User: How does an antibody hold a site that mixes greasy side chains, exposed strand backbone and negatively charged glutamates? The target is a DUF1902 domain-containing protein from Betaproteobacteria, and the binder is an Fv.

Target: MNRYCIWFLTPDDEVLRRAEVALDNTIHCHAVLEEIESQLAIDCGLSSVVIMEWKRFEEPAPSPFA

Starting binder: VH: EVQLVQSGAEVKKPGESLKISCKGSGYTFTDDIIGWVRQMPGKGLEWMGYIEPKKDFKRYSEKFKVQVTISADKSISTAYLQWSSLKASDTAMYYCARSSEESGSGGVLGVWGQGTLVTVSS VL: DIVMTQTPLSLSVTPGQPASISCRSSQSLDEEGQPMSLHWYLQKPGQSPQLLIYEVSNRASGVPDRFSGSGSGTDFTLKISRVEAEDVGVYYCMQTLNGLPTFGQGTKVEIK

Predicted structure:
Amino acid sequence: MNRYCIWFLTPDDEVLRRAEVALDNTIHCHAVLEEIESQLAIDCGLSSVVIMEWKRFEEPAPSPFA
Amino acid sequence: EVQLVQSGAEVKKPGESLKISCKGSGYTFTDDIIGWVRQMPGKGLEWMGYIEPKKDFKRYSEKFKVQVTISADKSISTAYLQWSSLKASDTAMYYCARSSEESGSGGVLGVWGQGTLVTVSS
Amino acid sequence: DIVMTQTPLSLSVTPGQPASISCRSSQSLDEEGQPMSLHWYLQKPGQSPQLLIYEVSNRASGVPDRFSGSGSGTDFTLKISRVEAEDVGVYYCMQTLNGLPTFGQGTKVEIK
């Protein structure tokens, strides 16, 4: 699992939003970004999402008992 | 090969309208952000704004927000920069650029067009 | 707006000697979960700008290893270990924090 911090916008407003996602692969092409955008739009109840910034976390995933 | 080809130089008078173009070639036009950058004669670079063409999402620098309109036509892989009423102070070189695939930041401009010189004089 | 201040604004270098360009932001560019938001461009005489360094220290494709970048917070540096004639032009830093880029005012590098 690769964990990423995603900063994104929506056409509905100009509020920069932050999310964490976990992927089996890496962000290596636009198709992966488009999948993340689609899922974020669904999860946040937004019409669409534009990813502005993304960064892979270098630290291990948090413990489920944190 | 990804390329951005801009429309030719323009000589205009104050008060005229103008729409300049930036045509992308390759398979990724709708996947990327297209930004516009101004360079006044002998001056540095100024970020004007960008468009994400697939979602028709636009952001402008506050300085340029009321001065220009950024748009795109996905069917012909073309972004536009447009003035409704040119001023002499709009005389500059205008570049389009597409986001870099190398960075996790959408604001990083990787591939640049050749520039469009706009001269506005009475 | 985040103001980017470059020093020096002009630099005259003997071929083969090192050069160093400083870029300072009006506020910290460090933001948890965003890429390092500082990048460098080169505009050679009569050409469009080209990406040189992204995310502080990563060379863009095809950029020679004599170019390196470093820094954090508000202070960033571009170094050229051995300036060559083809390195002449204007160097710009650019920040991209929160998707609202601003350029520094540029540093003109020329050969002595």
């Amino acid at each position: 699992m690769n964990r990423y911090c995603i900063w994104f916008l929506t056409p509905d407003d100009e509020v920069l939003r932050r999310a964490e996602v976990a992927l089996d692969n890496t962000i290596h092409c636009h198709a992966v970004l488009e999948e993340i955008e689609s899922q974020l739009a669904i999860d946040c109840g937004l019409s669409s999402v534009v990813i502005m910034e993304w960064k892979r976390f270098e630290e291990p995933a948090p413990s489920p008992f944190a | 090969e990804v390329q951005l080809v801009q429309s030719g130089a323009e000589v205009k008078k104050p008060g005229e309208s103008l729409k300049i173009s930036c045509k992308g070639s390759g398979y990724t036009f709708t996947d990327d952000i297209i930004g516009w950058v101004r360079q006044m004669p002998g001056k540095g670079l100024e970020w004007m704004g960008y468009i994400e063409p697939k979602k028709d999402f636009k952001r402008y620098s506050e300085k340029f927000k009321v001065q220009v309109t950024i748009s795109a036509d996905k069917s012909i892989s073309t972004a536009y920069l447009q003035w409704s009423s040119l001023k002499a102070s709009d005389t500059a070189m205008y570049y389009c650029a597409r986001s870099s695939e190398e960075s996790g930041s959408g604001g990083v401009l990787g591939v640049w067009g050749q520039g469009t010189l706009v001269t506005v004089s009475s | 707006d985040i103001v980017m201040t470059q020093t020096p604004l002009s630099l005259s270098v003997t071929p083969g000697q090192p050069a160093s360009i400083s870029c300072r932001s009006s506020q910290s560019l460090d933001e948890e979960g965003q890429p390092m938001s500082l990048h460098w461009y080169l505009q050679k005489p009569g050409q469009s700008p080209q990406l040189l360094i992204y995310e502080v220290s990563n060379r863009a494709s095809g950029v020679p290893d004599r170019f390196s970048g470093s820094g954090s917070g508000t202070d960033f540096t571009l170094k050229i270990s051995r300036v060559e004639a083809e390195d002449v032009g204007v160097y710009y830093c650019m920040q991209t924090l929160n998707g609202l880029p601003t350029f520094g005012q540029g540093t003109k590098v020329e050969i002595k």

Expert: It has to cover nonpolar surface while finding partners for the polar groups it buries. All structures and binding effects here are computed, with no experimental measurements. HC and LC mark the binder's heavy and light chains, each numbered sequentially. Each step is compared with the reference, the best design so far.

User: HC S103, in CDR-H3, only grazes target W54. Is HC S103I harmful or helpful?

Expert: Harmful, the prediction suggests, so serine stays. The variant has no dependable pose, and such a faint original contact does not explain the loss.

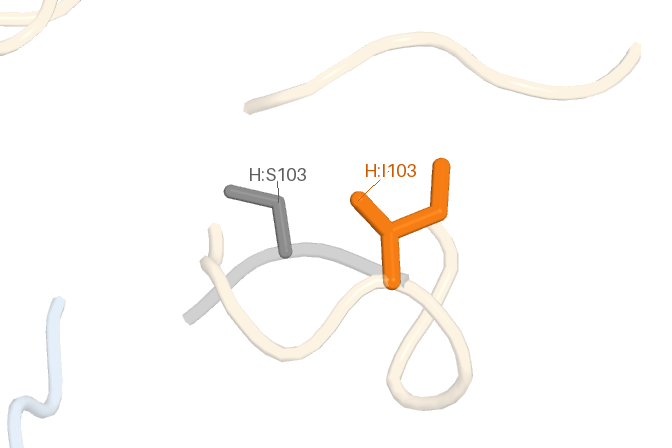
HC S103I is overlaid on the reference pose, old side chain gray and new orange, with no target residue (blue in other close-ups) near enough to draw. Here and below, any dashes link polar atoms that lie close in one sampled model; the text follows the consensus of the predictions, so the two can differ.

User: HC K55, in CDR-H2, forms a salt bridge with target E37, hydrogen-bonds to the V49 backbone and lies against S48, V49 and V50. Would HC K55L hurt the binder's grip?

Expert: Yes, it is predicted to weaken binding, and lysine is kept. Leucine's placement is uncertain, but its side chain can supply neither polar interaction, which probably accounts for the loss.

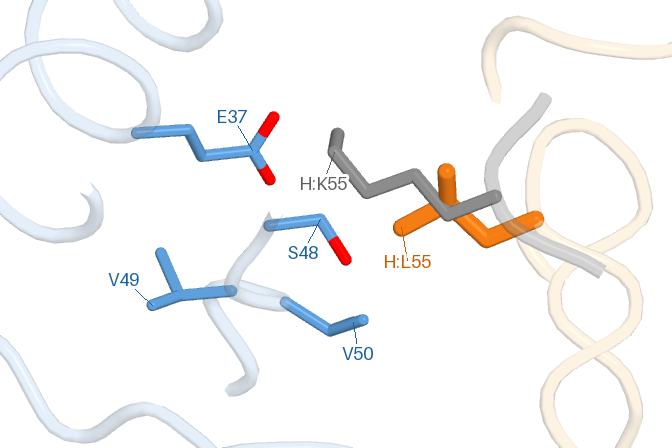
HC K55L is shown with target E37, S48, V49 and V50.

User: HC R98, in CDR-H3, has no steady contact with the target. Which direction does binding move with HC R98K?

Expert: Nowhere; predicted binding stays flat, and the reference stands. Lysine makes no lasting contact either, so this exchange of positive side chains seems to matter little.

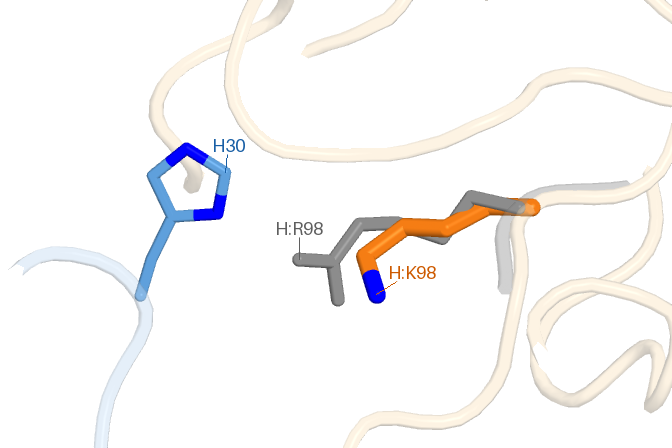
HC R98K is shown with target H30.

User: HC K54, in CDR-H2, makes a salt bridge to E34 on a target helix. Is HC K54F harmful or helpful?

Expert: Harmful, by the prediction, so it is dropped. The ring cannot be placed reliably, but the likely cost is leaving the glutamate without its positive partner.

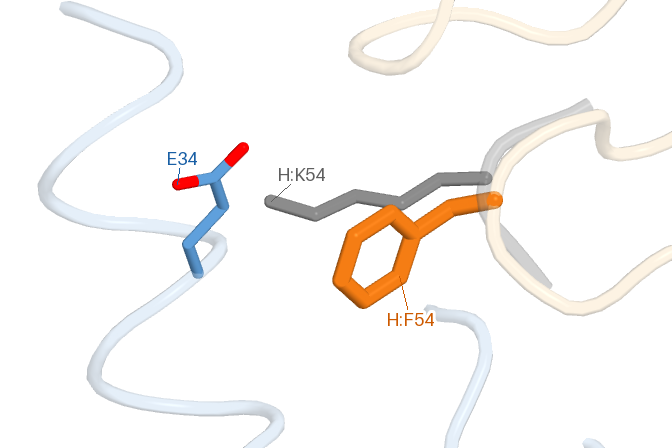
HC K54F is overlaid on the reference pose beside target E34.

User: HC F57, also in CDR-H2, rests against target L9, T10, P11 and V50. Would HC F57L loosen the hold?

Expert: Yes, predicted binding is far weaker, and phenylalanine stays. No trustworthy pose emerges. Since leucine is also hydrophobic, the patch probably needs the breadth and flatness of the ring.

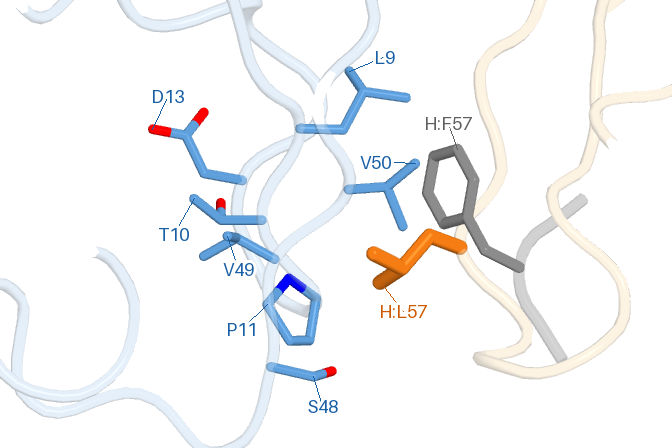
HC F57L is shown with target residues including L9, T10, P11 and V50.

User: Back at HC K54, the partner of target E34, which way does binding go with HC K54R?

Expert: It stays about level in the prediction, so lysine remains. Arginine keeps the salt bridge, though LC Q34 loses contact with target E53. Taken with the phenylalanine result, this suggests that positive charge matters more here than exact shape.

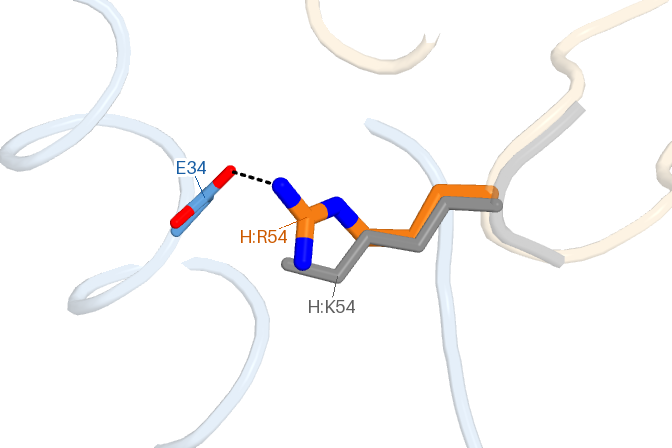
HC K54R is shown with target E34.

User: LC G33, in CDR-L1, hydrogen-bonds through its backbone to target W7. Does LC G33V harm or help?

Expert: It harms computed binding and is set aside. The new geometry is uncertain. Valine may crowd the site or disfavor a backbone shape that glycine adopts easily.

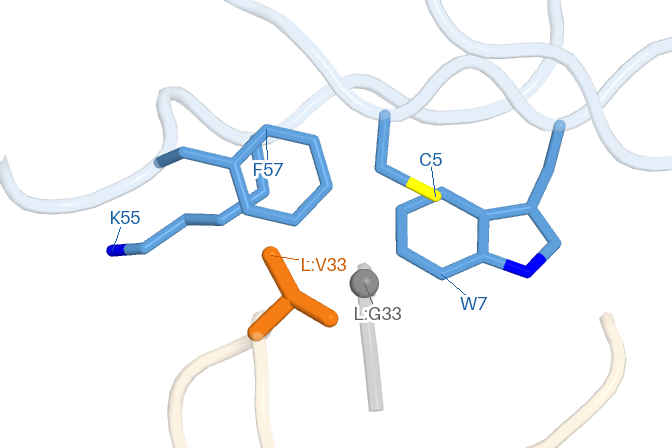
LC G33V is shown with the target's C5, W7, K55 and F57.

User: HC G107, in CDR-H3, makes no persistent target contact. Would HC G107V hurt the grip?

Expert: Yes, weaker binding is expected, so glycine stays. There is no reliable pose, and the contacts offer no explanation. Perhaps the loop needs glycine's flexibility or small size to position its neighbors.

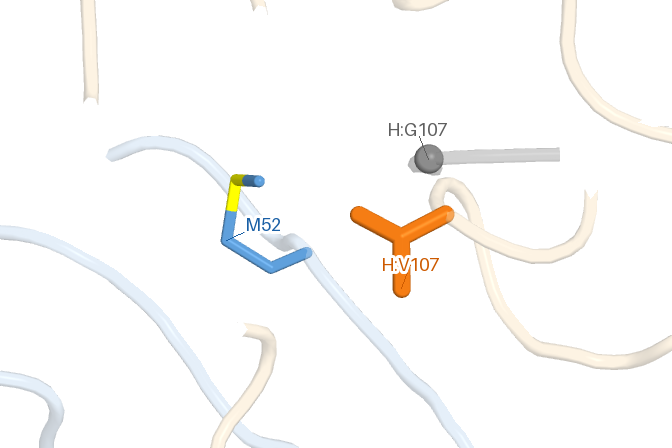
HC G107V is shown with target M52.

User: HC S105, in the same loop, hydrogen-bonds to E53 on a target strand. Which direction does binding move with HC S105E?

Expert: Sharply downward in the prediction, leaving the reference unchanged. The new contacts are unresolved, but the replacement probably both removes a hydrogen-bond donor and sets two negative charges against each other.

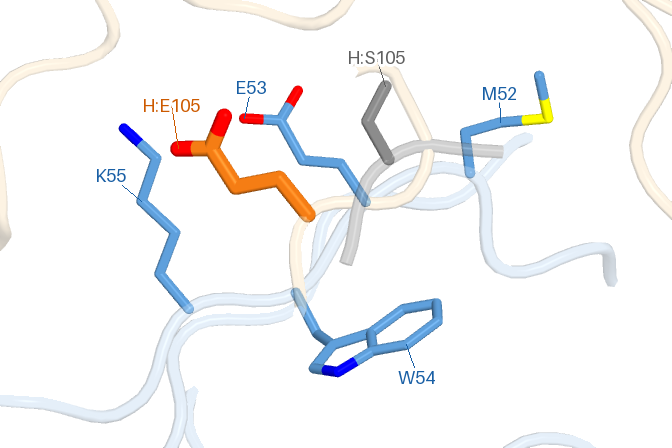
HC S105E is shown with target M52, E53, W54 and K55.

User: HC S105T keeps a hydroxyl where serine bonds to target E53. Is it harmful or helpful?

Expert: Harmful, according to the prediction, so serine stays again. Threonine cannot be positioned with confidence. Its extra methyl group branches close to the backbone and may crowd the loop or misdirect the hydroxyl.

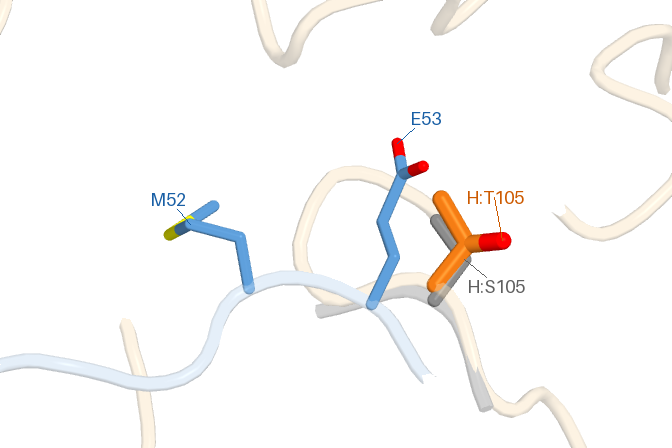
HC S105T is shown with target M52 and E53.

User: HC I33, in CDR-H1, touches target M52. Would HC I33F weaken the binder's hold?

Expert: No, it is predicted to improve it, and this variant becomes the reference. Phenylalanine reaches both target V50 and M52, while LC P35 loses contact with target K55. The gain plausibly comes from covering more of the strand's nonpolar face, since side chains two positions apart on a strand point the same way.

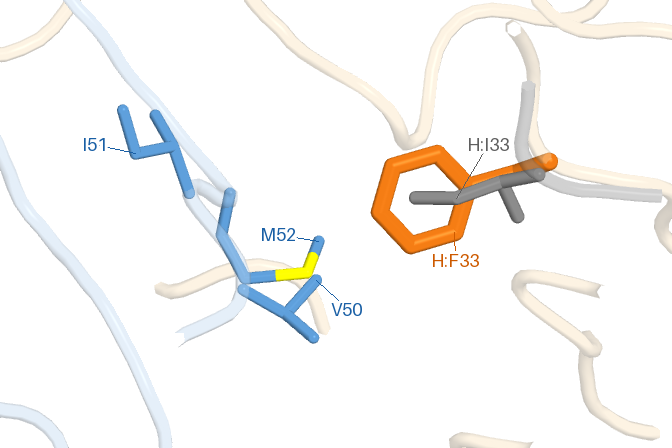
HC I33F is shown with target V50, I51 and M52.

User: Next door, HC D32 hydrogen-bonds to target H30. Where does binding go with HC D32Y?

Expert: Upward, as modelled, so tyrosine joins HC F33 in the reference. Yet it makes no steady target contact, and LC Q34 stops touching target E53, so the contacts do not explain the gain. Removing a negative charge near an acidic surface is one possibility.

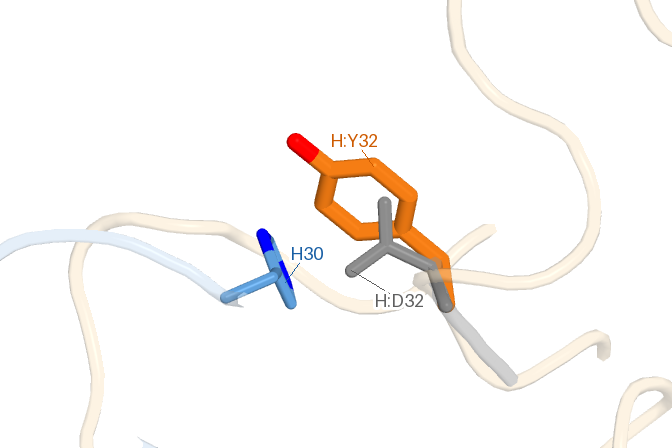
HC D32Y is shown with target H30.

User: HC D31 lies against target H30, bonds to it through its own backbone, and sits near the like-charged target E34. Is HC D31N harmful or helpful?

Expert: Neither, the prediction suggests, and aspartate stays. Asparagine preserves both interactions with the histidine and removes the like-charge pairing, so that repulsion seems to cost little.

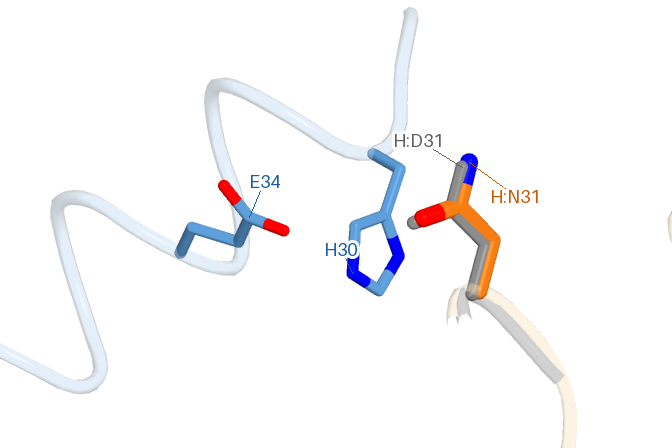
HC D31N is shown with target H30 and E34.

User: HC K55 still pairs with target E37, bonds to the V49 backbone and touches V50. Would HC K55R hurt the grip?

Expert: Yes, a large loss is predicted, so lysine is retained. Arginine has no well-defined pose. With leucine also unfavorable, the site appears to need both charge and lysine's geometry, which arginine's broad, flat tip may fail to match.

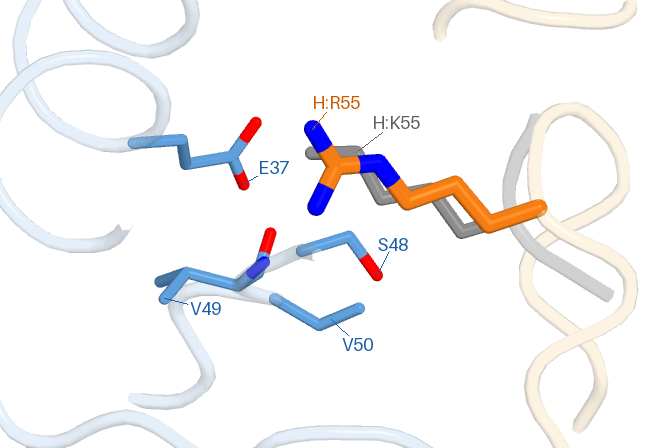
HC K55R is overlaid on the reference pose beside target E37, S48, V49 and V50.

User: HC Y32 has no consistent partner on the target. Which direction does binding move with HC Y32L?

Expert: Computed binding stays about flat, and tyrosine remains. Leucine also lacks a steady contact, while LC Q34 touches target E53 again. This supports the idea that the earlier gain comes from losing aspartate more than from adding a ring.

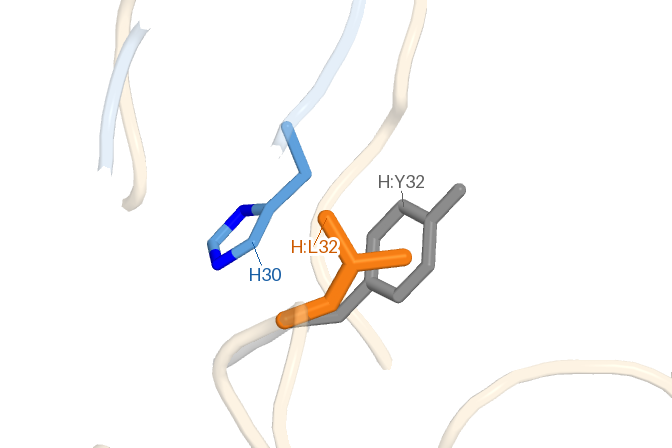
HC Y32L is shown with target H30.

User: HC G106, in CDR-H3, shares a backbone-to-backbone hydrogen bond with target M52. Is HC G106R harmful or helpful?

Expert: Helpful, by the prediction, and it is carried into the reference. Arginine keeps that bond, forms a salt bridge with target E37, hydrogen-bonds to the I51 backbone and lies against M52 and W54. HC S105 also gains packing against target E53. The likely benefit is that arginine's long stem covers nonpolar surface while its charged tip reaches polar partners.

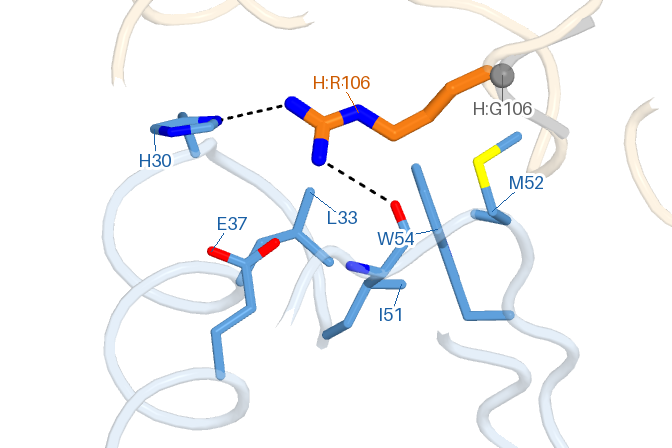
HC G106R is shown with target H30, L33, E37, I51, M52 and W54.

User: HC S105 now both presses against target E53 and hydrogen-bonds to it. Would HC S105N loosen the hold?

Expert: No, binding is expected to hold steady, and serine stays. Asparagine keeps both interactions. HC Y32 gains contact with target H30, and LC M36 with target K55, while LC G33 and Q34 lose their links to target W7, and LC P35 its contact with target E53. These shifts may cancel. Asparagine perhaps fits because it lacks glutamate's charge and threonine's early branch, though those comparisons use a different reference.

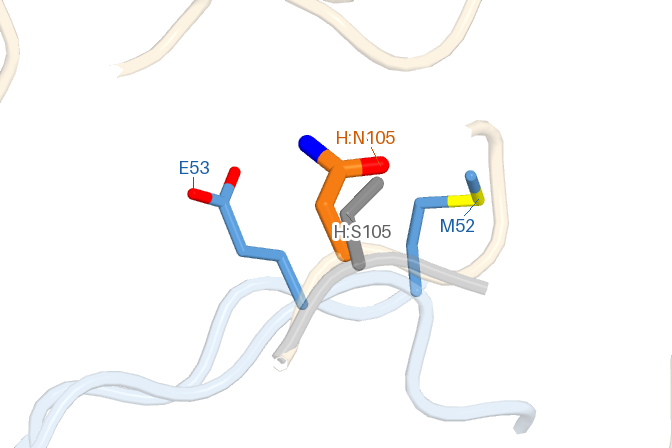
HC S105N is shown with target M52 and E53.

User: Which design comes out best overall?

Expert: The one carrying HC D32Y, I33F and G106R. It is predicted to bind far better than the start, with a confidently modelled interface.

Its sequence: VH: EVQLVQSGAEVKKPGESLKISCKGSGYTFTDYFIGWVRQMPGKGLEWMGYIEPKKDFKRYSEKFKVQVTISADKSISTAYLQWSSLKASDTAMYYCARSSEESGSRGVLGVWGQGTLVTVSS VL: DIVMTQTPLSLSVTPGQPASISCRSSQSLDEEGQPMSLHWYLQKPGQSPQLLIYEVSNRASGVPDRFSGSGSGTDFTLKISRVEAEDVGVYYCMQTLNGLPTFGQGTKVEIK

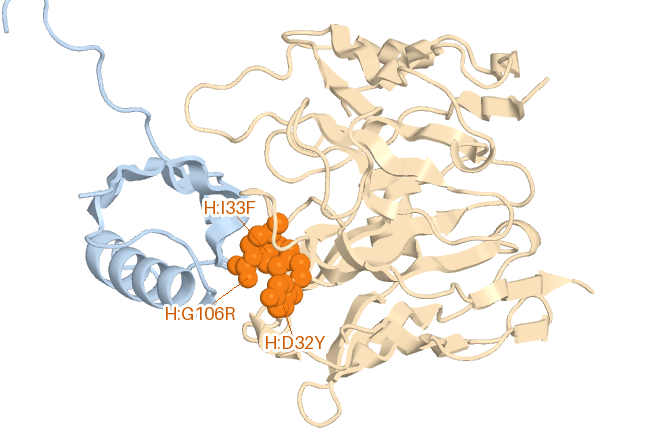
The whole final complex shows the target in pale blue and the binder in pale orange, with side chains that differ from the start as orange spheres.

User: What does this target want from a binder?

Expert: The predictions favor aromatic cover for its nonpolar surface, with HC F33 over target V50 and M52, and HC F57 over target L9, P11 and V50. They also favor positive partners for its helical glutamates: lysine or arginine at HC 54 for target E34, and lysine at HC 55 plus arginine at HC 106 for target E37.

Along the strand, HC G104 and R106 pair their backbones with target W54 and M52, and between them HC 105 suits a neutral hydrogen-bond donor, serine or asparagine, facing target E53. At HC 32, tyrosine or leucine is preferred to aspartate.

The predictions argue against hydrophobic replacements for the CDR-H2 lysines, arginine at HC 55, leucine at HC 57 and glutamate at HC 105. They also disfavor side chains that branch next to the backbone at HC 103, 105 and 107 and at LC 33, even where the original small residue hardly meets the target.